# Reading the interface between a minibinder and an XRE family regulator

A leucine juts from one of the target's helices, and the starting binder gathers leucines and phenylalanines around it. The target is a bacterial XRE family transcriptional regulator, and its partner is an 80-residue minibinder.

Target sequence: MLELNIFGERLRKLRKERGLVMTDIAGLLDISTTQVNDLEKGKTGTSLQRLVILAEFYRVSTDYLLGITDDPAWRGEPTGQHPKASF

Starting binder: MKELEKLEKQLDEIFFDFLKRMKNADLRFVKIHRRKLKIFRNRVKKADISEEEKEYLLNLIKVFERILDELEEKVKARSQ

The predicted pose of the binder on its target:
């Protein structure tokens, strides 16, 4: 089982500090509000792309989000923006 | 499945495996994932995808390598 409690707790804290609702994050990541709730409860992980999007959006490091460090300092990660597919 | 989508799926699989085991990581765990990323980076460079798509994946790999750097520092601090 994935140990994601710190990840979920930090995501929920950051969202609430900025006065955002789960729908805002669902739109940011192109996922359902149920999936946002699962992330914040530590039930699921996320892709590296979405982790980068969250880190950039909240202006915190990816290693802070993952619980590797307690230092939230933004490290200038590249954007997680997906290039447009040729559909 | 498009080539980009196949590569994204492969990167996601490497990253989910990392997340599953990172709590109990040692230096060997870090080294294994650096090797996986080196192999994957070479695949990305050779892939039949646009330069923009290559840059996107290479940037994600850089982020993953930074995460491994920080994890390695944490692991070293535990043994020192």
């Amino acid at each position: 089982m994935l140990e994601l409690n710190i990840f979920g707790e930090r995501l929920r804290k950051l969202r609430k500090e900025r006065g955002l609702v789960m729908t805002d994050i669902a739109g940011l990541l192109d996922i359902s509000t149920t999936q946002v709730n699962d992330l914040e409860k530590g039930k699921t992980g996320t892709s590296l792309q979405r982790l980068v999007i969250l880190a950039e959006f909240y202006r915190v490091s990816t290693d802070y989000l993952l619980g590797i460090t307690d230092d939230p300092a933004w490290r200038g990660e590249p954007t997680g923006q997906h290039p447009k597919a040729s559909f | 499945m498009k080539e980009l989508e196949k590569l994204e799926k492969q990167l996601d699989e490497i990253f989910f495996d990392f997340l599953k085991r990172m709590k109990n990581a040692d230096l060997r765990f870090v080294k294994i994932h650096r090797r996986k990323l080196k192999i994957f980076r070479n695949r990305v460079k050779k892939a039949d995808i646009s330069e923009e798509e290559k840059e996107y994946l290479l940037n994600l790999i850089k982020v993953f390598e930074r995460i491994l750097d920080e994890l390695e520092e944490k692991v070293k601090a535990r043994s020192q």

That leucine is target L48, and the binder faces it with helices 1 and 3. Every structure here is computed rather than measured, so each effect on binding is a prediction. We compare each mutant of the binder with the baseline, the best design so far.

## 1. F15→T

What happens when F15→T puts a small polar side chain on helix 1? Computed binding goes down. The phenylalanine lies against target S47, L48 and L51, whereas threonine reaches only L48, probably leaving part of this greasy patch uncovered.

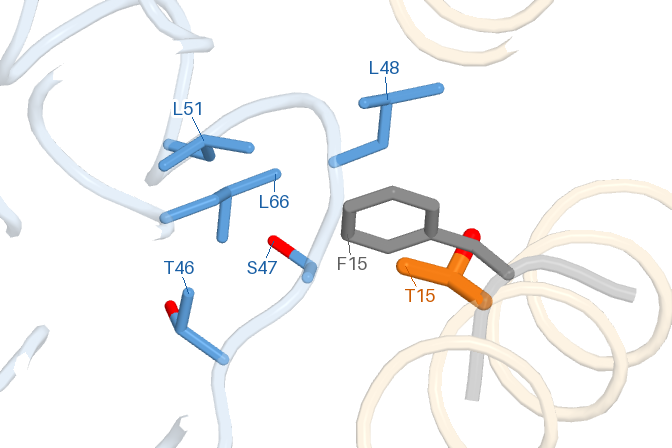
F15→T beside target S47, L48 and L51, with the old side chain gray, the new one orange and target residues blue. These views use one predicted model apiece and draw its polar contacts as dashes; only those that persist from model to model count as bonds in the text.

## 2. D26→S and K74→E

Does it matter if we alter charges with D26→S in a loop and K74→E on helix 3? The ranking hardly moves, and the baseline stays. Neither residue at binder position 26 holds a lasting contact. Glutamate at 74 only grazes target I68, where lysine rests against it, but the pair shows no clear cost.

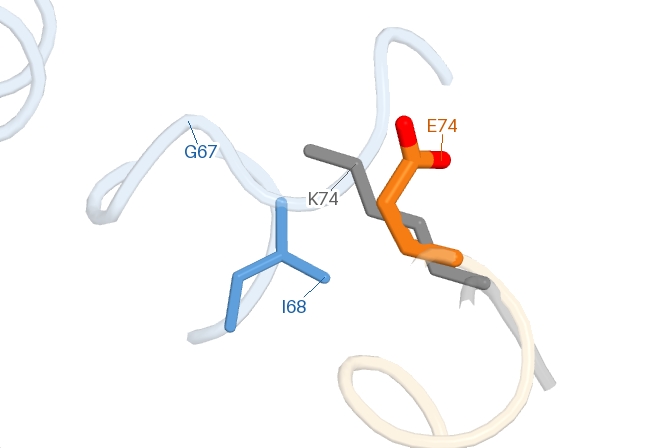
K74→E near target G67 and I68.

## 3. L4→F and K23→Q

How does the binder fare with L4→F on helix 1 and K23→Q in the following loop? It ranks higher, and both replacements enter the baseline. Phenylalanine settles onto target H82 and P83, which leucine only brushes; such rings offer good surfaces for an aromatic side chain. Glutamine has less contact with target E3 than lysine does, and binder L71 now meets target I68. This mutant alone cannot divide the credit.

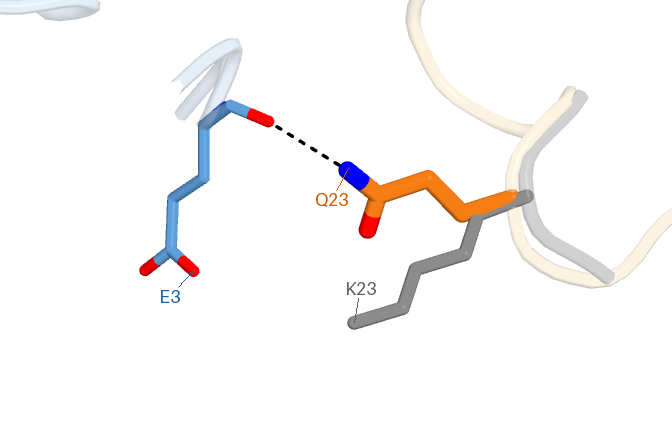
K23→Q beside target E3.

## 4. F15→R and E53→A

What follows from F15→R on helix 1 together with E53→A on helix 3? Computed binding drops sharply. In the baseline, F15 covers target S47, L48 and L51, and E53 touches target P83. The mutant cannot be placed reliably, so its contacts are unknown. A charge facing the target's leucines is a plausible cause, though the alanine may contribute.

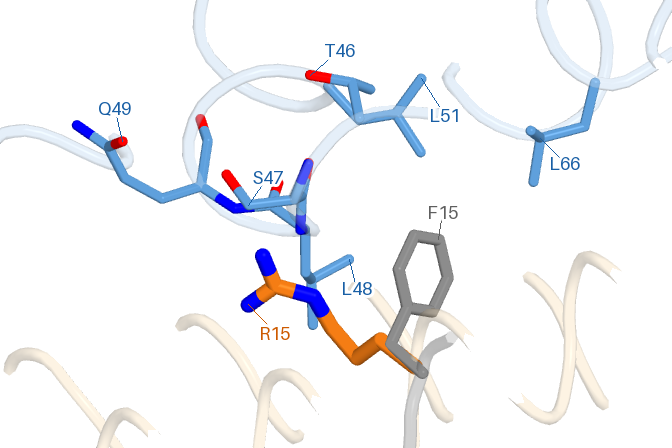
F15→R, laid onto the earlier design's pose, near target S47, L48 and L51.

## 5. V63→W and I67→M

Suppose helix 3 takes longer side chains, V63→W and I67→M: where does it rank? Lower than the baseline. Tryptophan keeps valine's contacts with target V52, T62 and E77, adds A55, W74 and G76, and hydrogen-bonds to the E77 backbone. Methionine keeps target T62 but trades L66 for L51. Crowding or the loss of L66 may outweigh the additions; a wider footprint need not be a better fit.

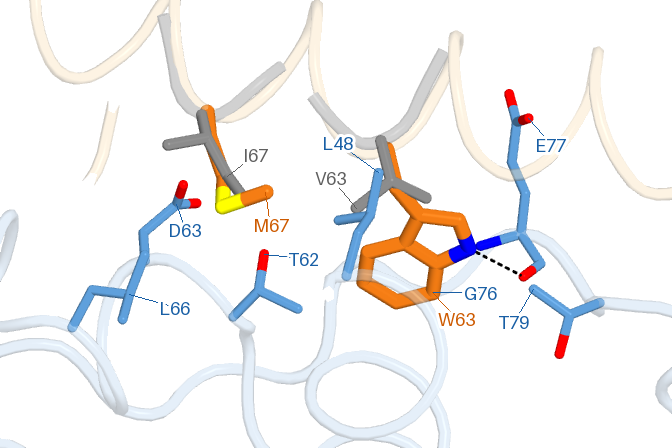
V63→W and I67→M among target T62, L66, G76 and E77.

## 6. E8→Y and E52→R

What if two glutamates go, through E8→Y on helix 1 and E52→R on helix 3? The mutant ranks far lower. Binder position 8 gives up its hydrogen bond to target H82, bonding instead to Q49 and touching F87. Position 52 leaves target P83 and merely skims Q81. Both withdraw from the same stretch of target loop, which may explain the fall.

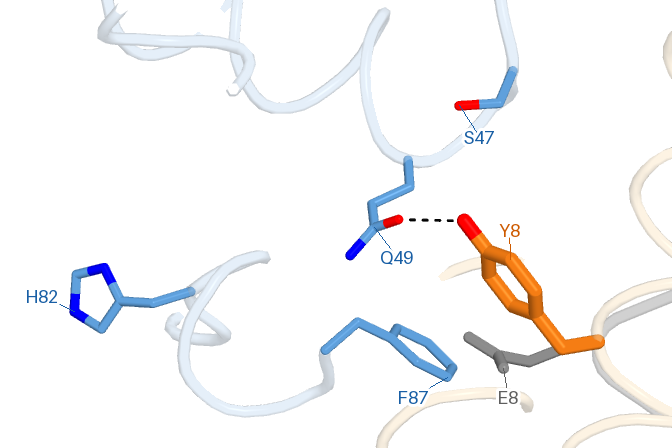
E8→Y with target Q49, H82 and F87.

## 7. R66→K and K74→F

Which way do R66→K and K74→F, both on helix 3, move computed binding? It goes down. Arginine lies along target R75, despite their like charges, and forms a salt bridge with target E77; the shorter lysine loses both and only approaches target D63. Phenylalanine preserves the contact with target I68, while binder V63 slips off target T62. The lost bridge is a reasonable suspect, but it is not tested alone.

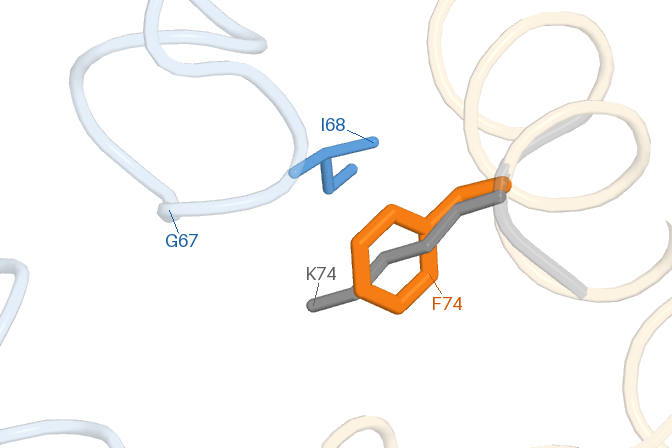
K74→F next to target G67 and I68.

## 8. F16→N

What does F16→N, a ring exchanged for an amide on helix 1, do? It lowers computed binding. The local contacts do not explain this: F16 has no stable partner in this baseline, and asparagine just brushes target T46. Elsewhere, binder L71 loses target I68, although binder Y56 gains a hydrogen bond to target Q49. Asparagine's poor fit to helices could play a part.

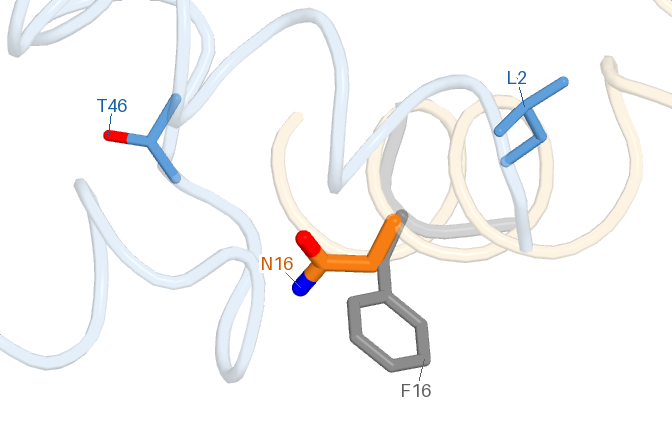
F16→N near target L2 and T46.

## 9. F4→L

And if F4→L restores the original residue on helix 1? The mutant ranks about level, so the baseline keeps F4. Leucine holds target H82 but lets go of P83. The ring therefore seems dispensable, which points toward K23→Q in the earlier gain, though the contacts do not show why.

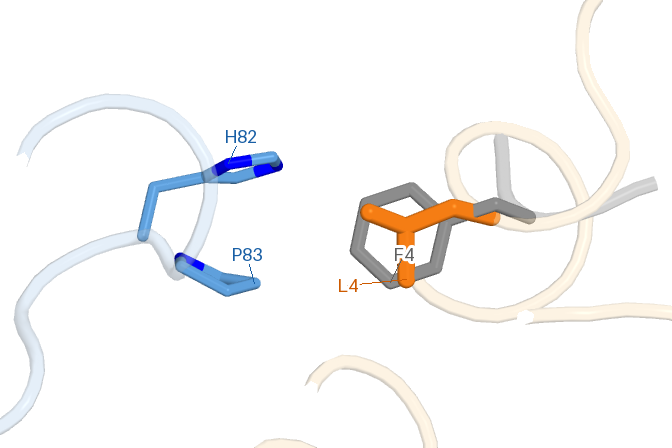
F4→L against target H82 and P83.

## 10. L19→Y

How does L19→Y, late in helix 1, compare? It ranks lower. Tyrosine retains leucine's contact with target L66 and adds G45, so no lost contact accounts for the result. Perhaps its hydroxyl is awkward to bury here.

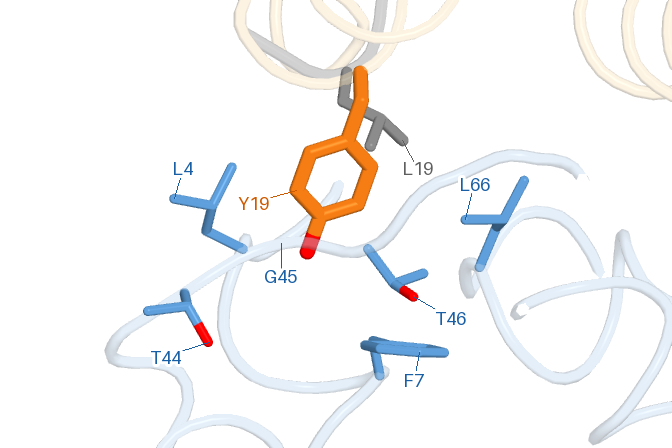
L19→Y beside target G45 and L66.

## 11. E53→F and Y56→T

What comes of moving a ring along helix 3 with E53→F and Y56→T? Computed binding falls. Y56 spans target Q49, Q81, H82 and P83, and E53 also meets P83, but neither new residue keeps hold of the target. Binder F4 also loses target P83, and binder E8 its hydrogen bond to H82. The tyrosine may help hold this target loop in place.

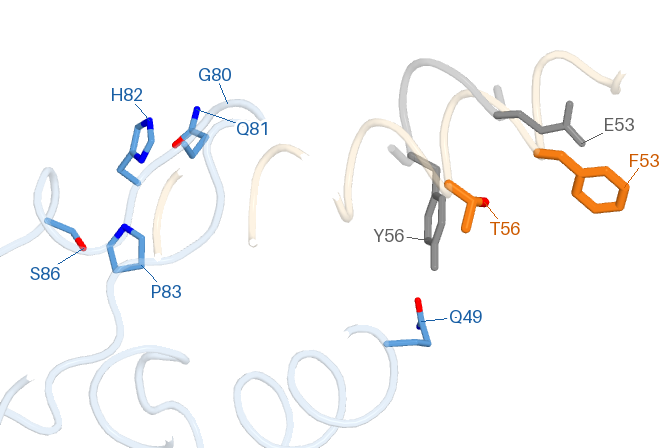
Y56→T and E53→F with target Q49, Q81, H82 and P83.

## 12. F15→L

What about F15→L, one hydrophobic residue for another on helix 1? Computed binding goes down steeply. Leucine still meets target S47 and L48 but misses L51, and binder V63 loses target T62. Threonine also misses L51, suggesting that the ring's reach matters. The contacts leave unclear why leucine costs more than threonine.

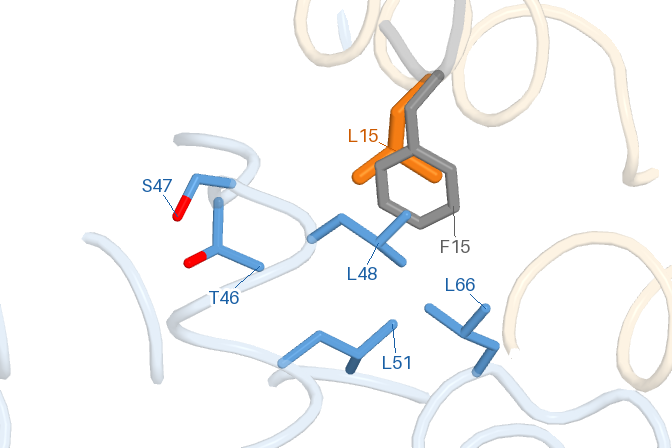
F15→L facing target S47, L48 and L51.

## 13. L19→F and E70→T

Where do L19→F on helix 1 and E70→T on helix 3 leave us? At about the same rank, with neither carried forward. Phenylalanine extends beyond target L66 to E3, L4, F7 and G45. Threonine removes a negative charge beside target D63 and gives up a salt bridge to target R75, hydrogen-bonding to both instead. The replacements may each be neutral, or they may cancel.

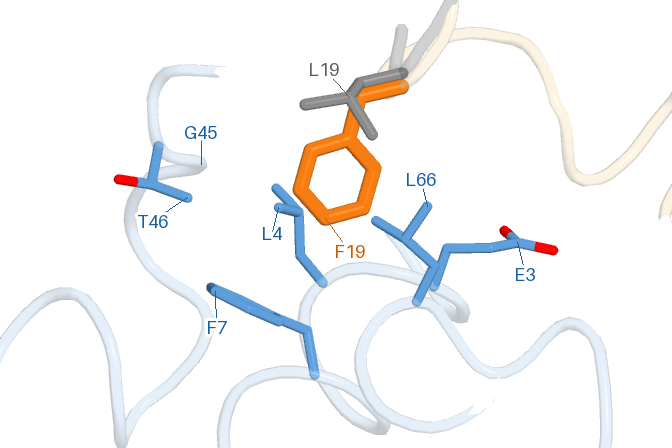
L19→F among target E3, L4, F7, G45 and L66.

## 14. N59→T and L60→F

How do the neighbouring replacements N59→T and L60→F on helix 3 fare? Together they rank lower. Threonine keeps asparagine's contact with target P78, and phenylalanine adds target V52 to leucine's L48 and Q49. Binder V63, however, parts from target T62, so the larger ring may be nudging the helix away.

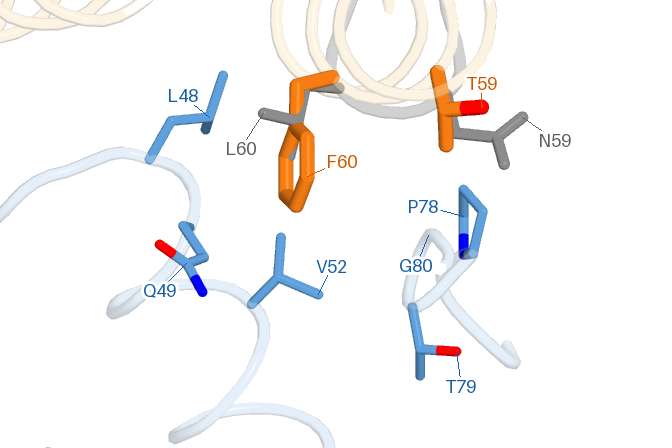
L60→F and N59→T near target L48, Q49, V52 and P78.

## 15. F4→W and V63→A

What if helix 1 gains bulk through F4→W while helix 3 sheds it through V63→A? Computed binding declines. Tryptophan covers the same target residues as phenylalanine, H82 and P83. Alanine loses valine's seat on target V52, T62 and E77, and scarcely reaches V52 and P78. An underfilled hollow is the likelier explanation, though the pairing prevents certainty.

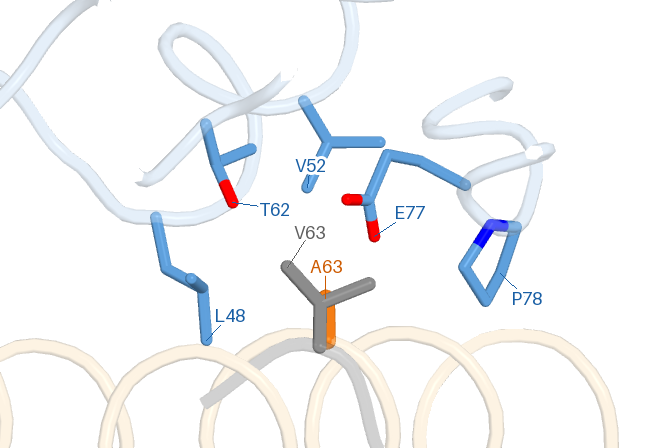
V63→A amid target V52, T62, E77 and P78.

## 16. E70→L

What is the effect of E70→L, an acid exchanged for a hydrocarbon on helix 3? Computed binding goes up, and this mutant becomes the baseline. Glutamate forms a salt bridge with target R75 but sits close to the negative target D63. Leucine forgoes the bridge and rests on target D63 and T69. Relief from repulsion probably helps, and since threonine brings no net gain alongside L19→F, leucine's nonpolar surface may matter too.

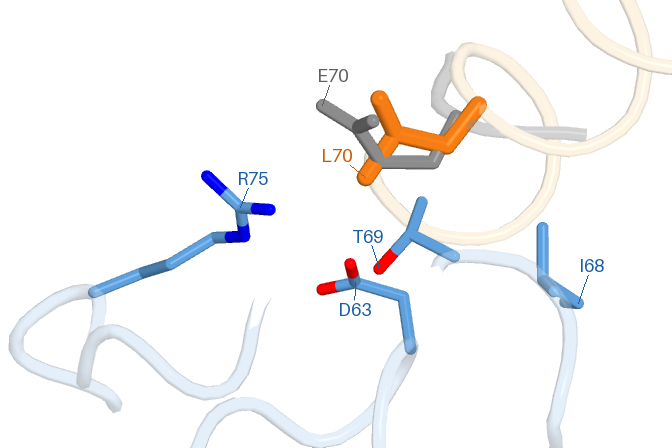
E70→L with target D63, T69 and R75.

## 17. Y56→W and K74→P

How does helix 3 respond to Y56→W and K74→P? The mutant ranks lower. Tryptophan keeps tyrosine's neighbours and adds target G80, but loses the hydrogen bond that Y56 makes to target H82 in this baseline. Proline abandons lysine's contact with target I68 and its hydrogen bond to the G67 backbone, and may distort the helix. Either replacement could be responsible.

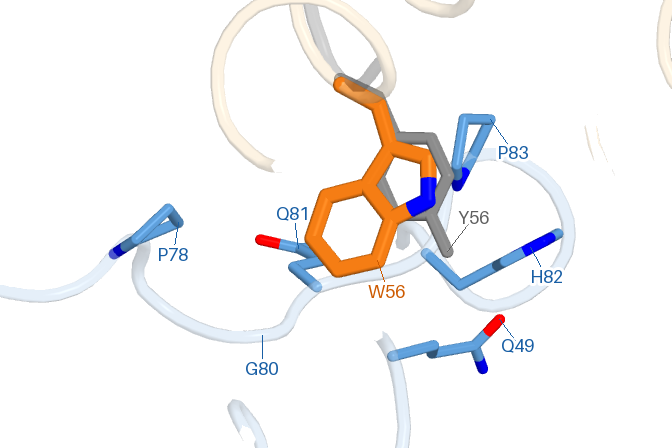
Y56→W beside target Q49, G80, Q81, H82 and P83.

## 18. F16→L and L60→I

What do F16→L on helix 1 and L60→I on helix 3 bring? A drop in computed binding. F16 touches target T46 in this baseline, and leucine does not. Isoleucine retains target L48 but loses Q49 and V52, while binder L11 comes off L48. Side-chain shape appears to matter even when hydrophobic character is preserved.

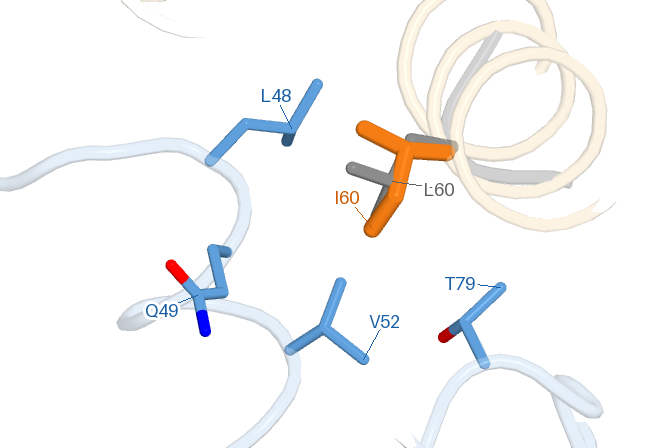
L60→I facing target L48, Q49 and V52.

## The resulting design

The best design is mutant 16, which carries L4→F, K23→Q and E70→L. It ranks far higher than the starting binder, and its interface is predicted with confidence.

Final binder: MKEFEKLEKQLDEIFFDFLKRMQNADLRFVKIHRRKLKIFRNRVKKADISEEEKEYLLNLIKVFERILDLLEEKVKARSQ

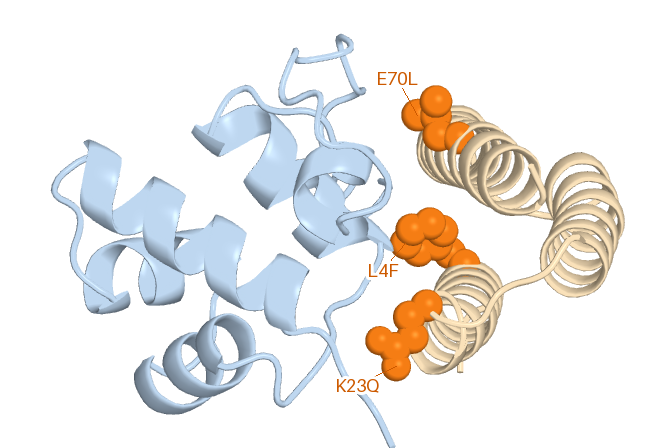
The whole final complex, with the target pale blue, the binder pale orange and side chains that differ from the start as orange spheres.

## What does this target want from a binder?

The predictions favor a closely fitted hydrophobic core around target L48, L51 and V52. The clearest preference is for phenylalanine at binder position 15, with L11, L60, V63, F64 and I67 completing the face. Paired replacements suggest keeping leucine at 60 and valine at 63, while single ones favor F16 over asparagine and L19 over tyrosine.

At the target loop bearing H82 and P83, the favored design offers hydrogen bonds from binder E8 and Y56, and position 4 accepts phenylalanine or leucine. Farther along helix 3, it keeps R66 for target E77 and places an uncharged leucine at 70 beside target D63. In the final model, binder Q23 hydrogen-bonds to target E3.

The predictions argue against shrinking or charging binder position 15, crowding the middle of helix 3, and withdrawing from target H82. Extra contacts alone are no reason to keep a replacement, since several mutants gain them and still rank lower.